Side-chain changes in a nanobody against a bacterial HicA family toxin

The target was a bacterial addiction module toxin of the HicA family: MAELYSSKAIVNVLLRHGFIFISQKGSHKKFRKDERTVIIPDPKKEIPLGTFASILRQSGLNKEDFK

The starting binder was a nanobody, numbered sequentially along its chain: QVQLQESGGGLVQPGGSLRLSCAASGFTLGDDTLNWVRQAPGEGREWVSSITPGDGITYYADSVKGRFTIARDNVKNTLYLLMDSLKSDDTAVYYCARAGRDIRNPSGYTTSWGQGTQVTVSS

The two are predicted to dock like this:
Amino acid sequence: MAELYSSKAIVNVLLRHGFIFISQKGSHKKFRKDERTVIIPDPKKEIPLGTFASILRQSGLNKEDFK
Amino acid sequence: QVQLQESGGGLVQPGGSLRLSCAASGFTLGDDTLNWVRQAPGEGREWVSSITPGDGITYYADSVKGRFTIARDNVKNTLYLLMDSLKSDDTAVYYCARAGRDIRNPSGYTTSWGQGTQVTVSS
Repeated sequence: MAELYSSKAIVNVLLRHGFIFISQKGSHKKFRKDERTVIIPDPKKEIPLGTFASILRQSGLNKEDFK
Repeated sequence: QVQLQESGGGLVQPGGSLRLSCAASGFTLGDDTLNWVRQAPGEGREWVSSITPGDGITYYADSVKGRFTIARDNVKNTLYLLMDSLKSDDTAVYYCARAGRDIRNPSGYTTSWGQGTQVTVSS
């Protein structure tokens, strides 16, 4: 049984790893570090697992970075 | 060459106000997305507020909405965070940061961070 992260928790981890907000379209924020772009719905109390998987791919971070 | 230097932090009582400043050099403020990010003791970084280049659309975290105002002064090349109705939960080091285009960076974006200014709201 997997626990879901909030968008706030995910953004905290992105900021720790050097990503920073650059723009927003609707409910989705764009964060960047170098050549990587992460799109995240924020605010959102629980991020679905499929969306989290996309965030991992976009950011290049591992699931362990979010513990 | 790019430098961001925060100031204006201090000790305030709950309900108090502060204005943080971030003096920028080496780039034009209006060309980049500008950010305030804070970090409380023993916690991760929390995005607080941003202002976009050009038209200056502002964004705020839900935790500060209605209490904080981000502003930019292109003449002084200075970013501000006006903080009202401060709470103990606002205690943190506040950083300004830019996400801007840099032709020398193949990805087209470069980030820069200031050194931070401490805000302490008595609990």

All structures and effects on binding described here were computed predictions rather than laboratory measurements.

Thr33Ser + Tyr59Leu + Thr111Arg in the binder produced far looser predicted binding than the starting design, which remained the current lead. Thr33 in CDR1 had packed against target Phe21 and Ile22 and hydrogen-bonded to the Ile22 backbone. Tyr59 in CDR2 had met target Phe21 and Gln24, and Thr111 in CDR3 target Ile20. The mutant could not be placed reliably, perhaps because a lost methyl group, a lost ring and an added charge suited this hydrophobic strand poorly.

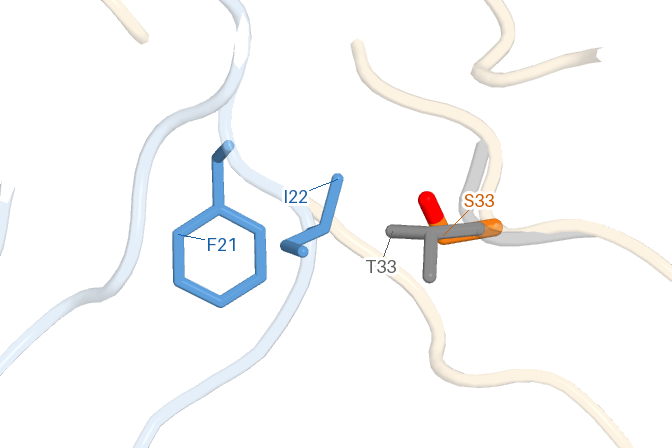
Thr33Ser, overlaid on the earlier pose, near target Phe21 and Ile22, with the old side chain gray, the new orange and target residues blue. Each close-up shows one of several predicted models, with close polar atoms joined by dashes; the text goes by what most predictions agree on, which may be fewer bonds.

With Asn35Tyr + Ser107Tyr, the binder was predicted to bind much worse. Asn35 in CDR1 had rested on target Ile20 and hydrogen-bonded to the Phe21 backbone, whereas Ser107 in CDR3 had only grazed target Arg32, Asp34 and Glu35. No dependable pose emerged. A bulky ring may have been unable to reproduce the short amide's backbone bond.

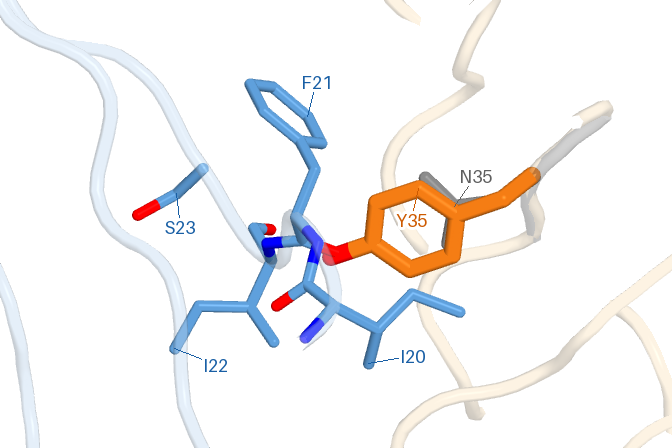
Asn35Tyr, overlaid on the earlier pose, near target Ile20, Phe21 and Ile22.

Once Thr33Lys + Tyr59Glu + Tyr109Trp was introduced, the predicted interaction was undermined. Tyr109 in CDR3 had lain against target Ile22 and Arg32, and the new contacts were uncertain. Tryptophan preserved aromatic character, but the other changes placed charges beside the nonpolar target Phe21, a plausible cost.

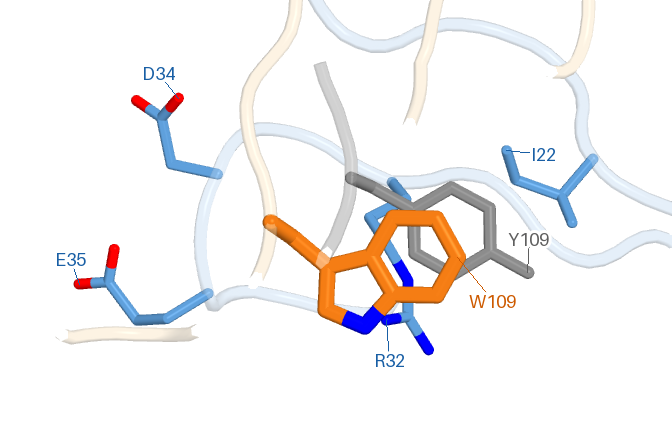
Tyr109Trp near target Ile22, Arg32, Asp34 and Glu35.

Gly108Arg + Tyr109Trp appeared to boost modelled binding greatly, and this mutant became the current lead. Gly108 had made no steady contact, while Arg108 brushed target Glu35. Trp109 packed against target Arg32 and Asp34, and its backbone hydrogen-bonded to Glu35. A positive charge near this acidic loop and a broader ring against arginine could both have helped. Elsewhere, binder Asn35 gained packing with target Phe21, Thr111 with target Lys33, and Arg45 bonded to the target Leu15 backbone. Binder Thr33 lost its Phe21 contact and hydrogen bond, and Glu46 its salt bridge to target Lys8.

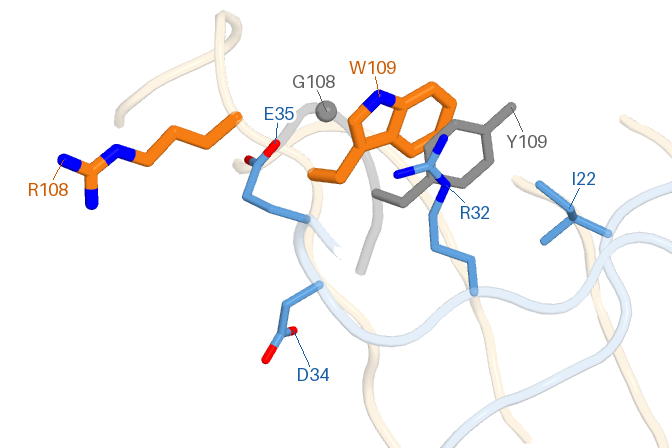
Gly108Arg + Tyr109Trp near target Ile22, Arg32, Asp34 and Glu35.

The complex bearing Thr33Ile + Ser50Ile + Trp109Asp was predicted to be far looser than that of the current lead, and its geometry was unresolved. Thr33 had touched target Ile22, and Ser50 in CDR2 target Phe21, where isoleucines may have been too large. Aspartate removed the ring lying against target Arg32 and Asp34 and may have repelled the acidic loop.

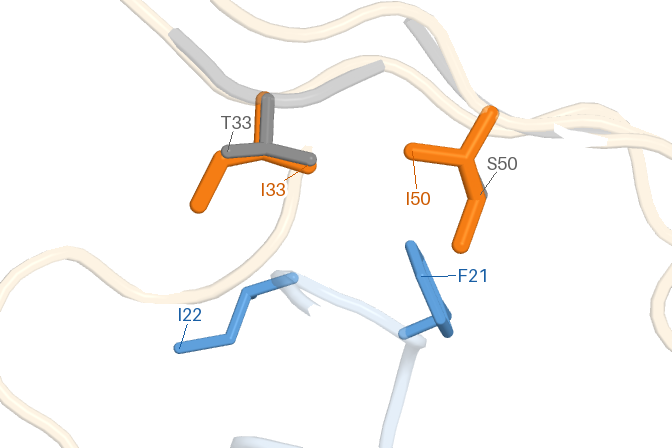
Thr33Ile + Ser50Ile, overlaid on the earlier pose, near target Phe21 and Ile22.

The binder was next altered by Leu34Met + Ile57Thr + Ser107Arg. Its predicted grip tightened, making this the current lead. Positions 34 in CDR1 and 57 in CDR2 had no steady target contact before or after. Ser107 had skimmed target Glu35, and Arg107 skimmed Asp34 as well. Binder Thr33 recovered its Phe21 contact and backbone bond, and Glu46 packed against target Lys8. Binder Asn35 and Trp47 lost packing with Phe21, and Arg45 its bond to Leu15. The benefit may therefore have been indirect.

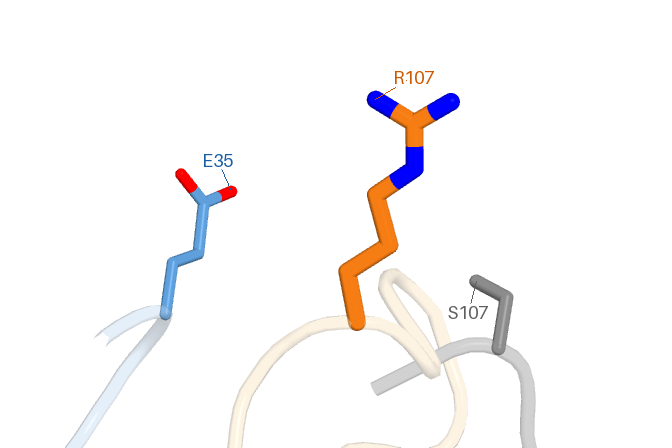
Ser107Arg near target Glu35, with the old binder overlaid on the new pose.

Ile103Ser + Arg107Ser produced about equivalent predicted binding, and the current lead was retained. Position 103 in CDR3 had no steady contact with either side chain, and Ser107 grazed target Asp34 and Glu35 as arginine had. This suggested that a positive charge at 107 was dispensable.

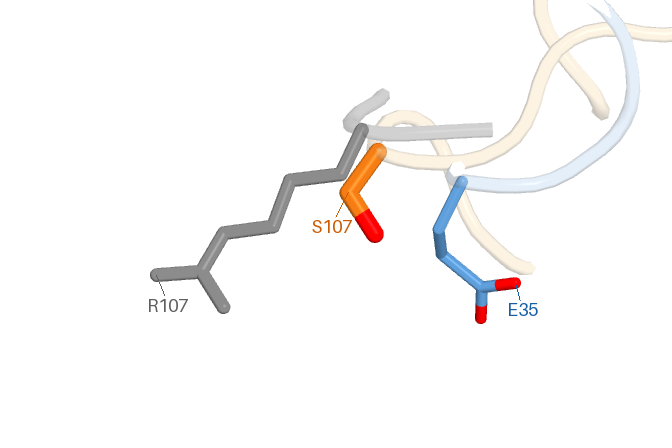
Arg107Ser near target Glu35.

With Asn105Gly + Arg107Asp + Thr111Arg, the binder was expected to bind much worse, and no reliable pose was found. In CDR3, Asn105 and Arg107 had bordered the target's acidic loop, which aspartate might repel. Arginine at 111 again put a long, charged side chain where threonine had met target Ile20.

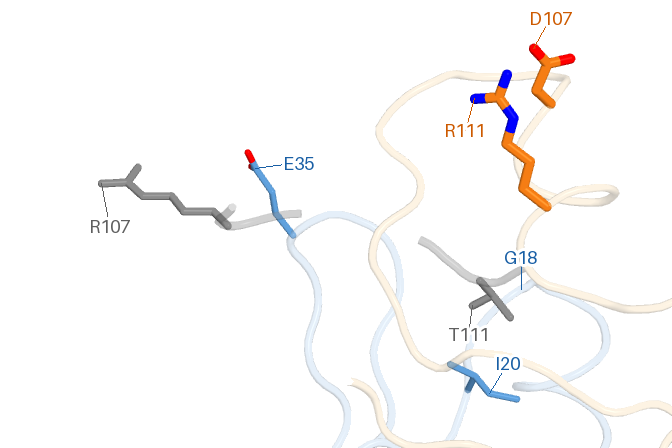
Arg107Asp + Thr111Arg, overlaid on the earlier pose, near target Gly18, Ile20 and Glu35.

Once Thr33Ala + Asn105Glu was made, the modelled interaction was severely undermined. Ala33 still touched target Ile22 but lacked threonine's Phe21 contact and backbone hydrogen bond. Glu105 lost asparagine's light contact with target Glu35. The missing hydroxyl and repulsion between glutamates were both plausible causes.

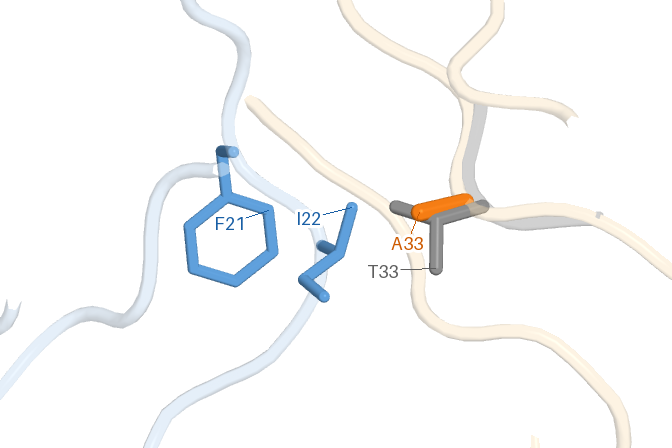
Thr33Ala near target Phe21 and Ile22.

Asn35Arg + Arg108Asn appeared to compromise predicted binding greatly, leaving the pose uncertain. Arginine was probably too long for the site where Asn35 had bonded to the target Phe21 backbone. Arg108 had packed against target Asp34 and Glu35 in the current lead, and asparagine removed that complementary charge.

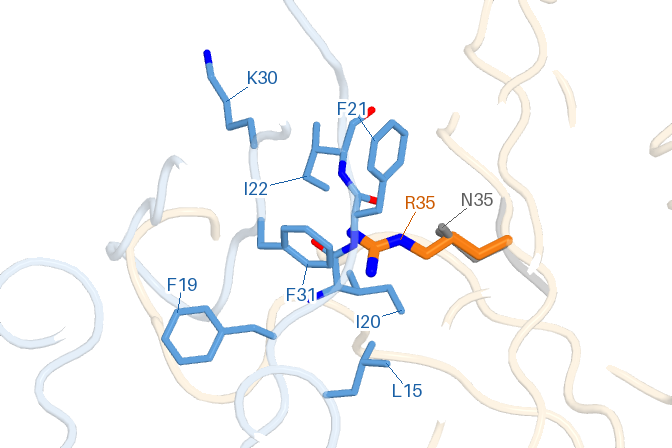
Asn35Arg, overlaid on the earlier pose, near target Leu15, Ile20, Phe21 and Phe31.

The complex bearing Thr33Leu + Ser50Tyr was computed to be far looser than that of the current lead. Both original residues had been small and adjacent to target Phe21. The new contacts could not be assigned, but leucine lacked the hydrogen-bonding hydroxyl, and both replacements may have crowded the strand.

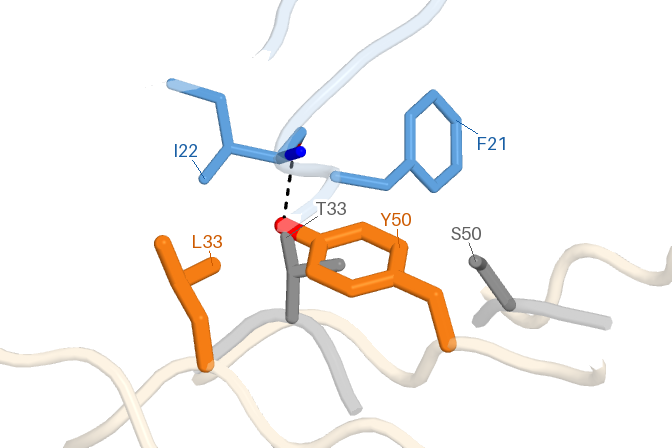
Thr33Leu + Ser50Tyr near target Phe21 and Ile22.

The binder was then altered by Arg108Gly + Trp109Tyr, restoring two starting residues. Its predicted grip loosened. Tyr109 kept tryptophan's packing with target Ile22 and Arg32 and its backbone bond to Asp34, but Gly108 only grazed target Asp34 and Glu35. New contacts from binder Asn105 to target Glu35 and from the Arg107 backbone to target Arg32 did not compensate. This pointed to a contribution from Arg108, although the smaller ring could also have mattered.

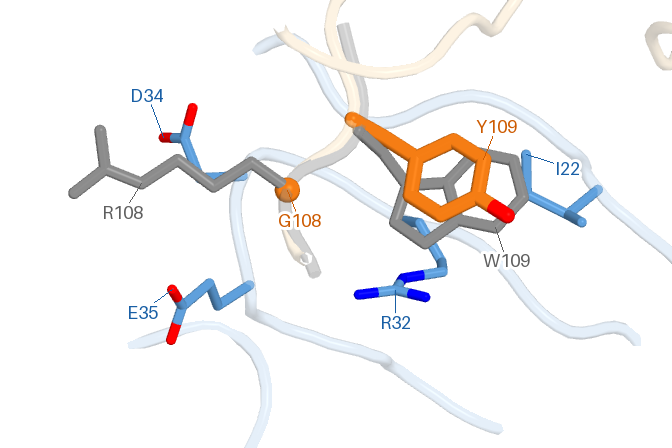
Arg108Gly + Trp109Tyr near target Ile22, Arg32, Asp34 and Glu35.

Arg108Gly + Trp109Tyr + Thr110Ser produced looser predicted binding than the current lead. Packing between position 108 and the target's acidic loop again faded, while Tyr109 kept tryptophan's contacts. Neither threonine nor serine at 110 touched the target steadily, so the added change seemed to matter little.

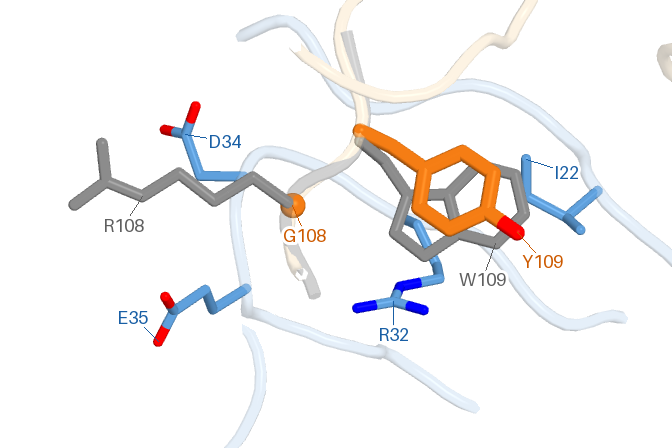
Arg108Gly + Trp109Tyr beside target Ile22, Arg32, Asp34 and Glu35.

With Ser50Phe + Tyr59Asn + Thr111Trp, the binder was predicted to bind much worse and could not be positioned with confidence. Large rings replaced small residues facing target Phe21 and Ile20, while the ring against target Phe21 and Gln24 was removed. Shape may have mattered more here than added hydrophobicity.

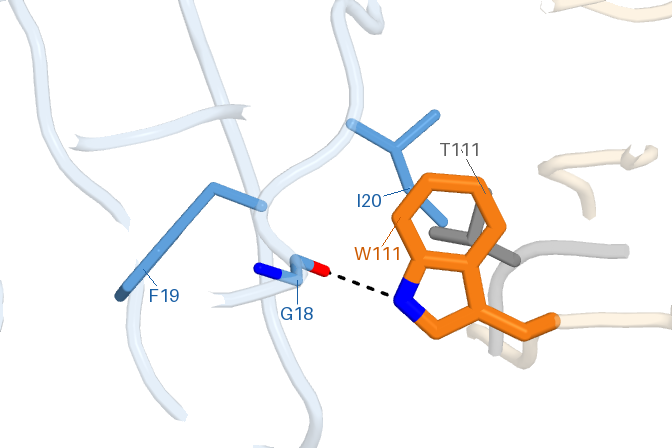
Thr111Trp near target Gly18, Phe19 and Ile20.

Once Asn35Ile + Ala99Ile + Asn105Lys was introduced, the computed interaction was strongly undermined, with no dependable pose. Ile35 could not supply asparagine's hydrogen bond. Ala99 in CDR3 had lightly touched target Ile20, Phe21 and Ile22, perhaps with little room to spare. Any attraction between Lys105 and target Glu35 was apparently insufficient.

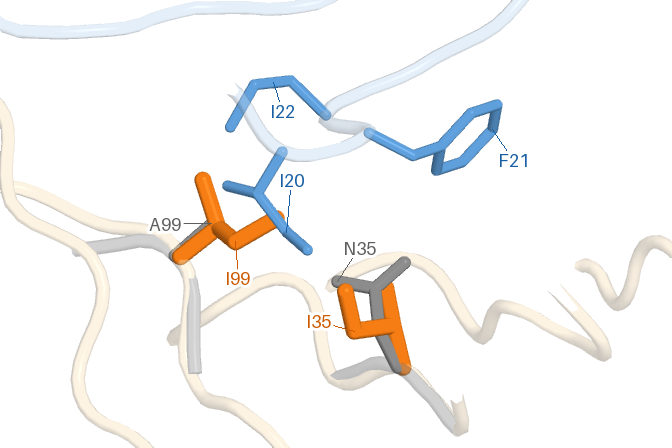
Asn35Ile + Ala99Ile, overlaid on the earlier pose, near target Ile20, Phe21 and Ile22.

Asn105Asp + Thr111Leu appeared to compromise modelled binding severely, and the new contacts were unresolved. Aspartate brought a like charge toward target Glu35. Leucine matched target Ile20 chemically but may have fitted less well than the compact threonine.

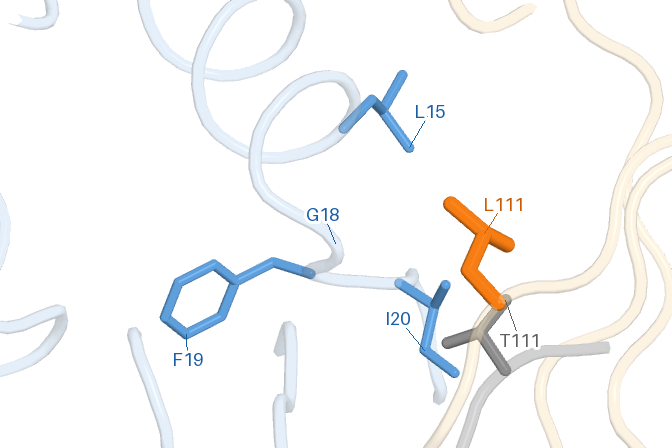
Thr111Leu near target Leu15, Gly18, Phe19 and Ile20.

The complex bearing Thr52Ala + Ala99Asp was predicted to be far looser, with no settled arrangement. Thr52 in CDR2 had only brushed target Ile22, and Ala99 had made similarly light contact with the strand. Burying a carboxylate against these hydrophobic residues was a possible penalty.

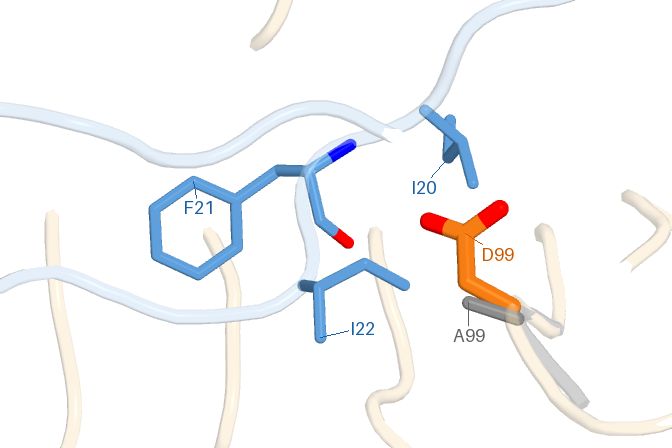
Ala99Asp, overlaid on the earlier pose, near target Ile20, Phe21 and Ile22.

The binder was altered by Thr33Leu + Arg107Tyr + Thr111Trp. Its predicted grip loosened greatly, and its pose changed. Leu33 packed against target Ile20 and Phe21 without threonine's bond to Ile22, Tyr107 lost touch with the acidic loop, and Trp111 stayed on target Ile20. The larger side chains may have displaced the binder along the strand.

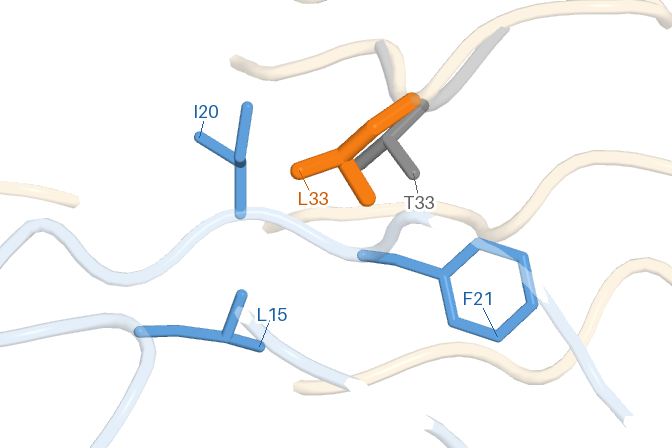
Thr33Leu near target Leu15, Ile20 and Phe21, with the old binder overlaid on the new pose.

Ala97Met + Ala99Arg + Trp109Leu produced far looser predicted binding and no trustworthy pose. Both CDR3 alanines had grazed target Ile20, where long side chains may not have fitted. Leucine also lacked the flat ring that had lain against target Ile22 and Arg32.

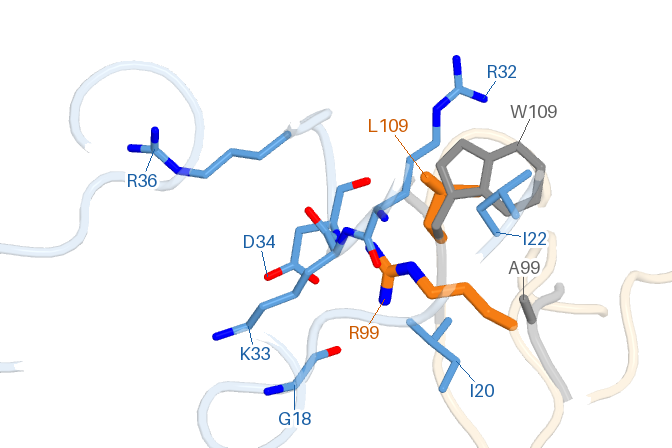
Ala99Arg + Trp109Leu, overlaid on the earlier pose, near target Ile20, Ile22, Arg32 and Asp34.

The best design carried Leu34Met + Ile57Thr + Ser107Arg + Gly108Arg + Tyr109Trp. It was predicted to bind far better than the starting nanobody, with moderate confidence in its modelled interface.

Its sequence was: QVQLQESGGGLVQPGGSLRLSCAASGFTLGDDTMNWVRQAPGEGREWVSSITPGDGTTYYADSVKGRFTIARDNVKNTLYLLMDSLKSDDTAVYYCARAGRDIRNPRRWTTSWGQGTQVTVSS

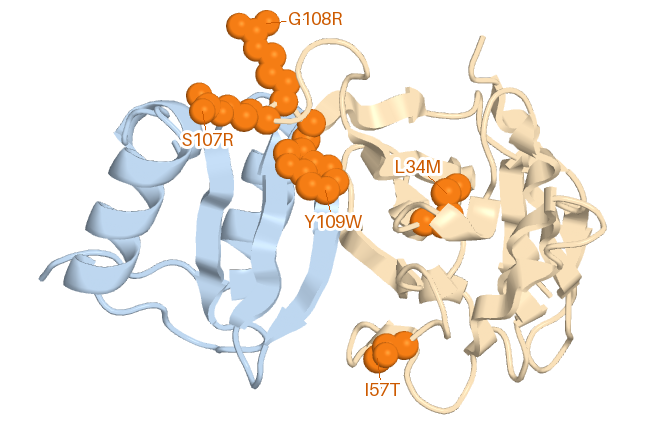
The final complex, with the target pale blue, the binder pale orange and side chains differing from the start as orange spheres.

Overall, the predictions favored compact binder residues against the target strand from Ile20 to Ile22. Thr33 and Asn35 combined packing with hydrogen bonds to its backbone, and small Ser50, Ala99 and Thr111 lay alongside aromatic Tyr59 and Trp113. Against target Arg32, Asp34 and Glu35, the favored pair was a positive Arg108 and a large aromatic Trp109. The binder framework added Val37 and Arg45 against target Leu15, Trp47 against target Lys29, and a salt bridge from Glu46 to target Lys8.

Because every mutant combined changes, preferences at single positions remained inferences. Within that limit, the predictions argued against losing the hydrogen-bonding groups at binder positions 33 and 35, adding bulk or charge against the hydrophobic strand, removing the rings at 59 and 109, and placing acidic side chains near target Asp34 and Glu35.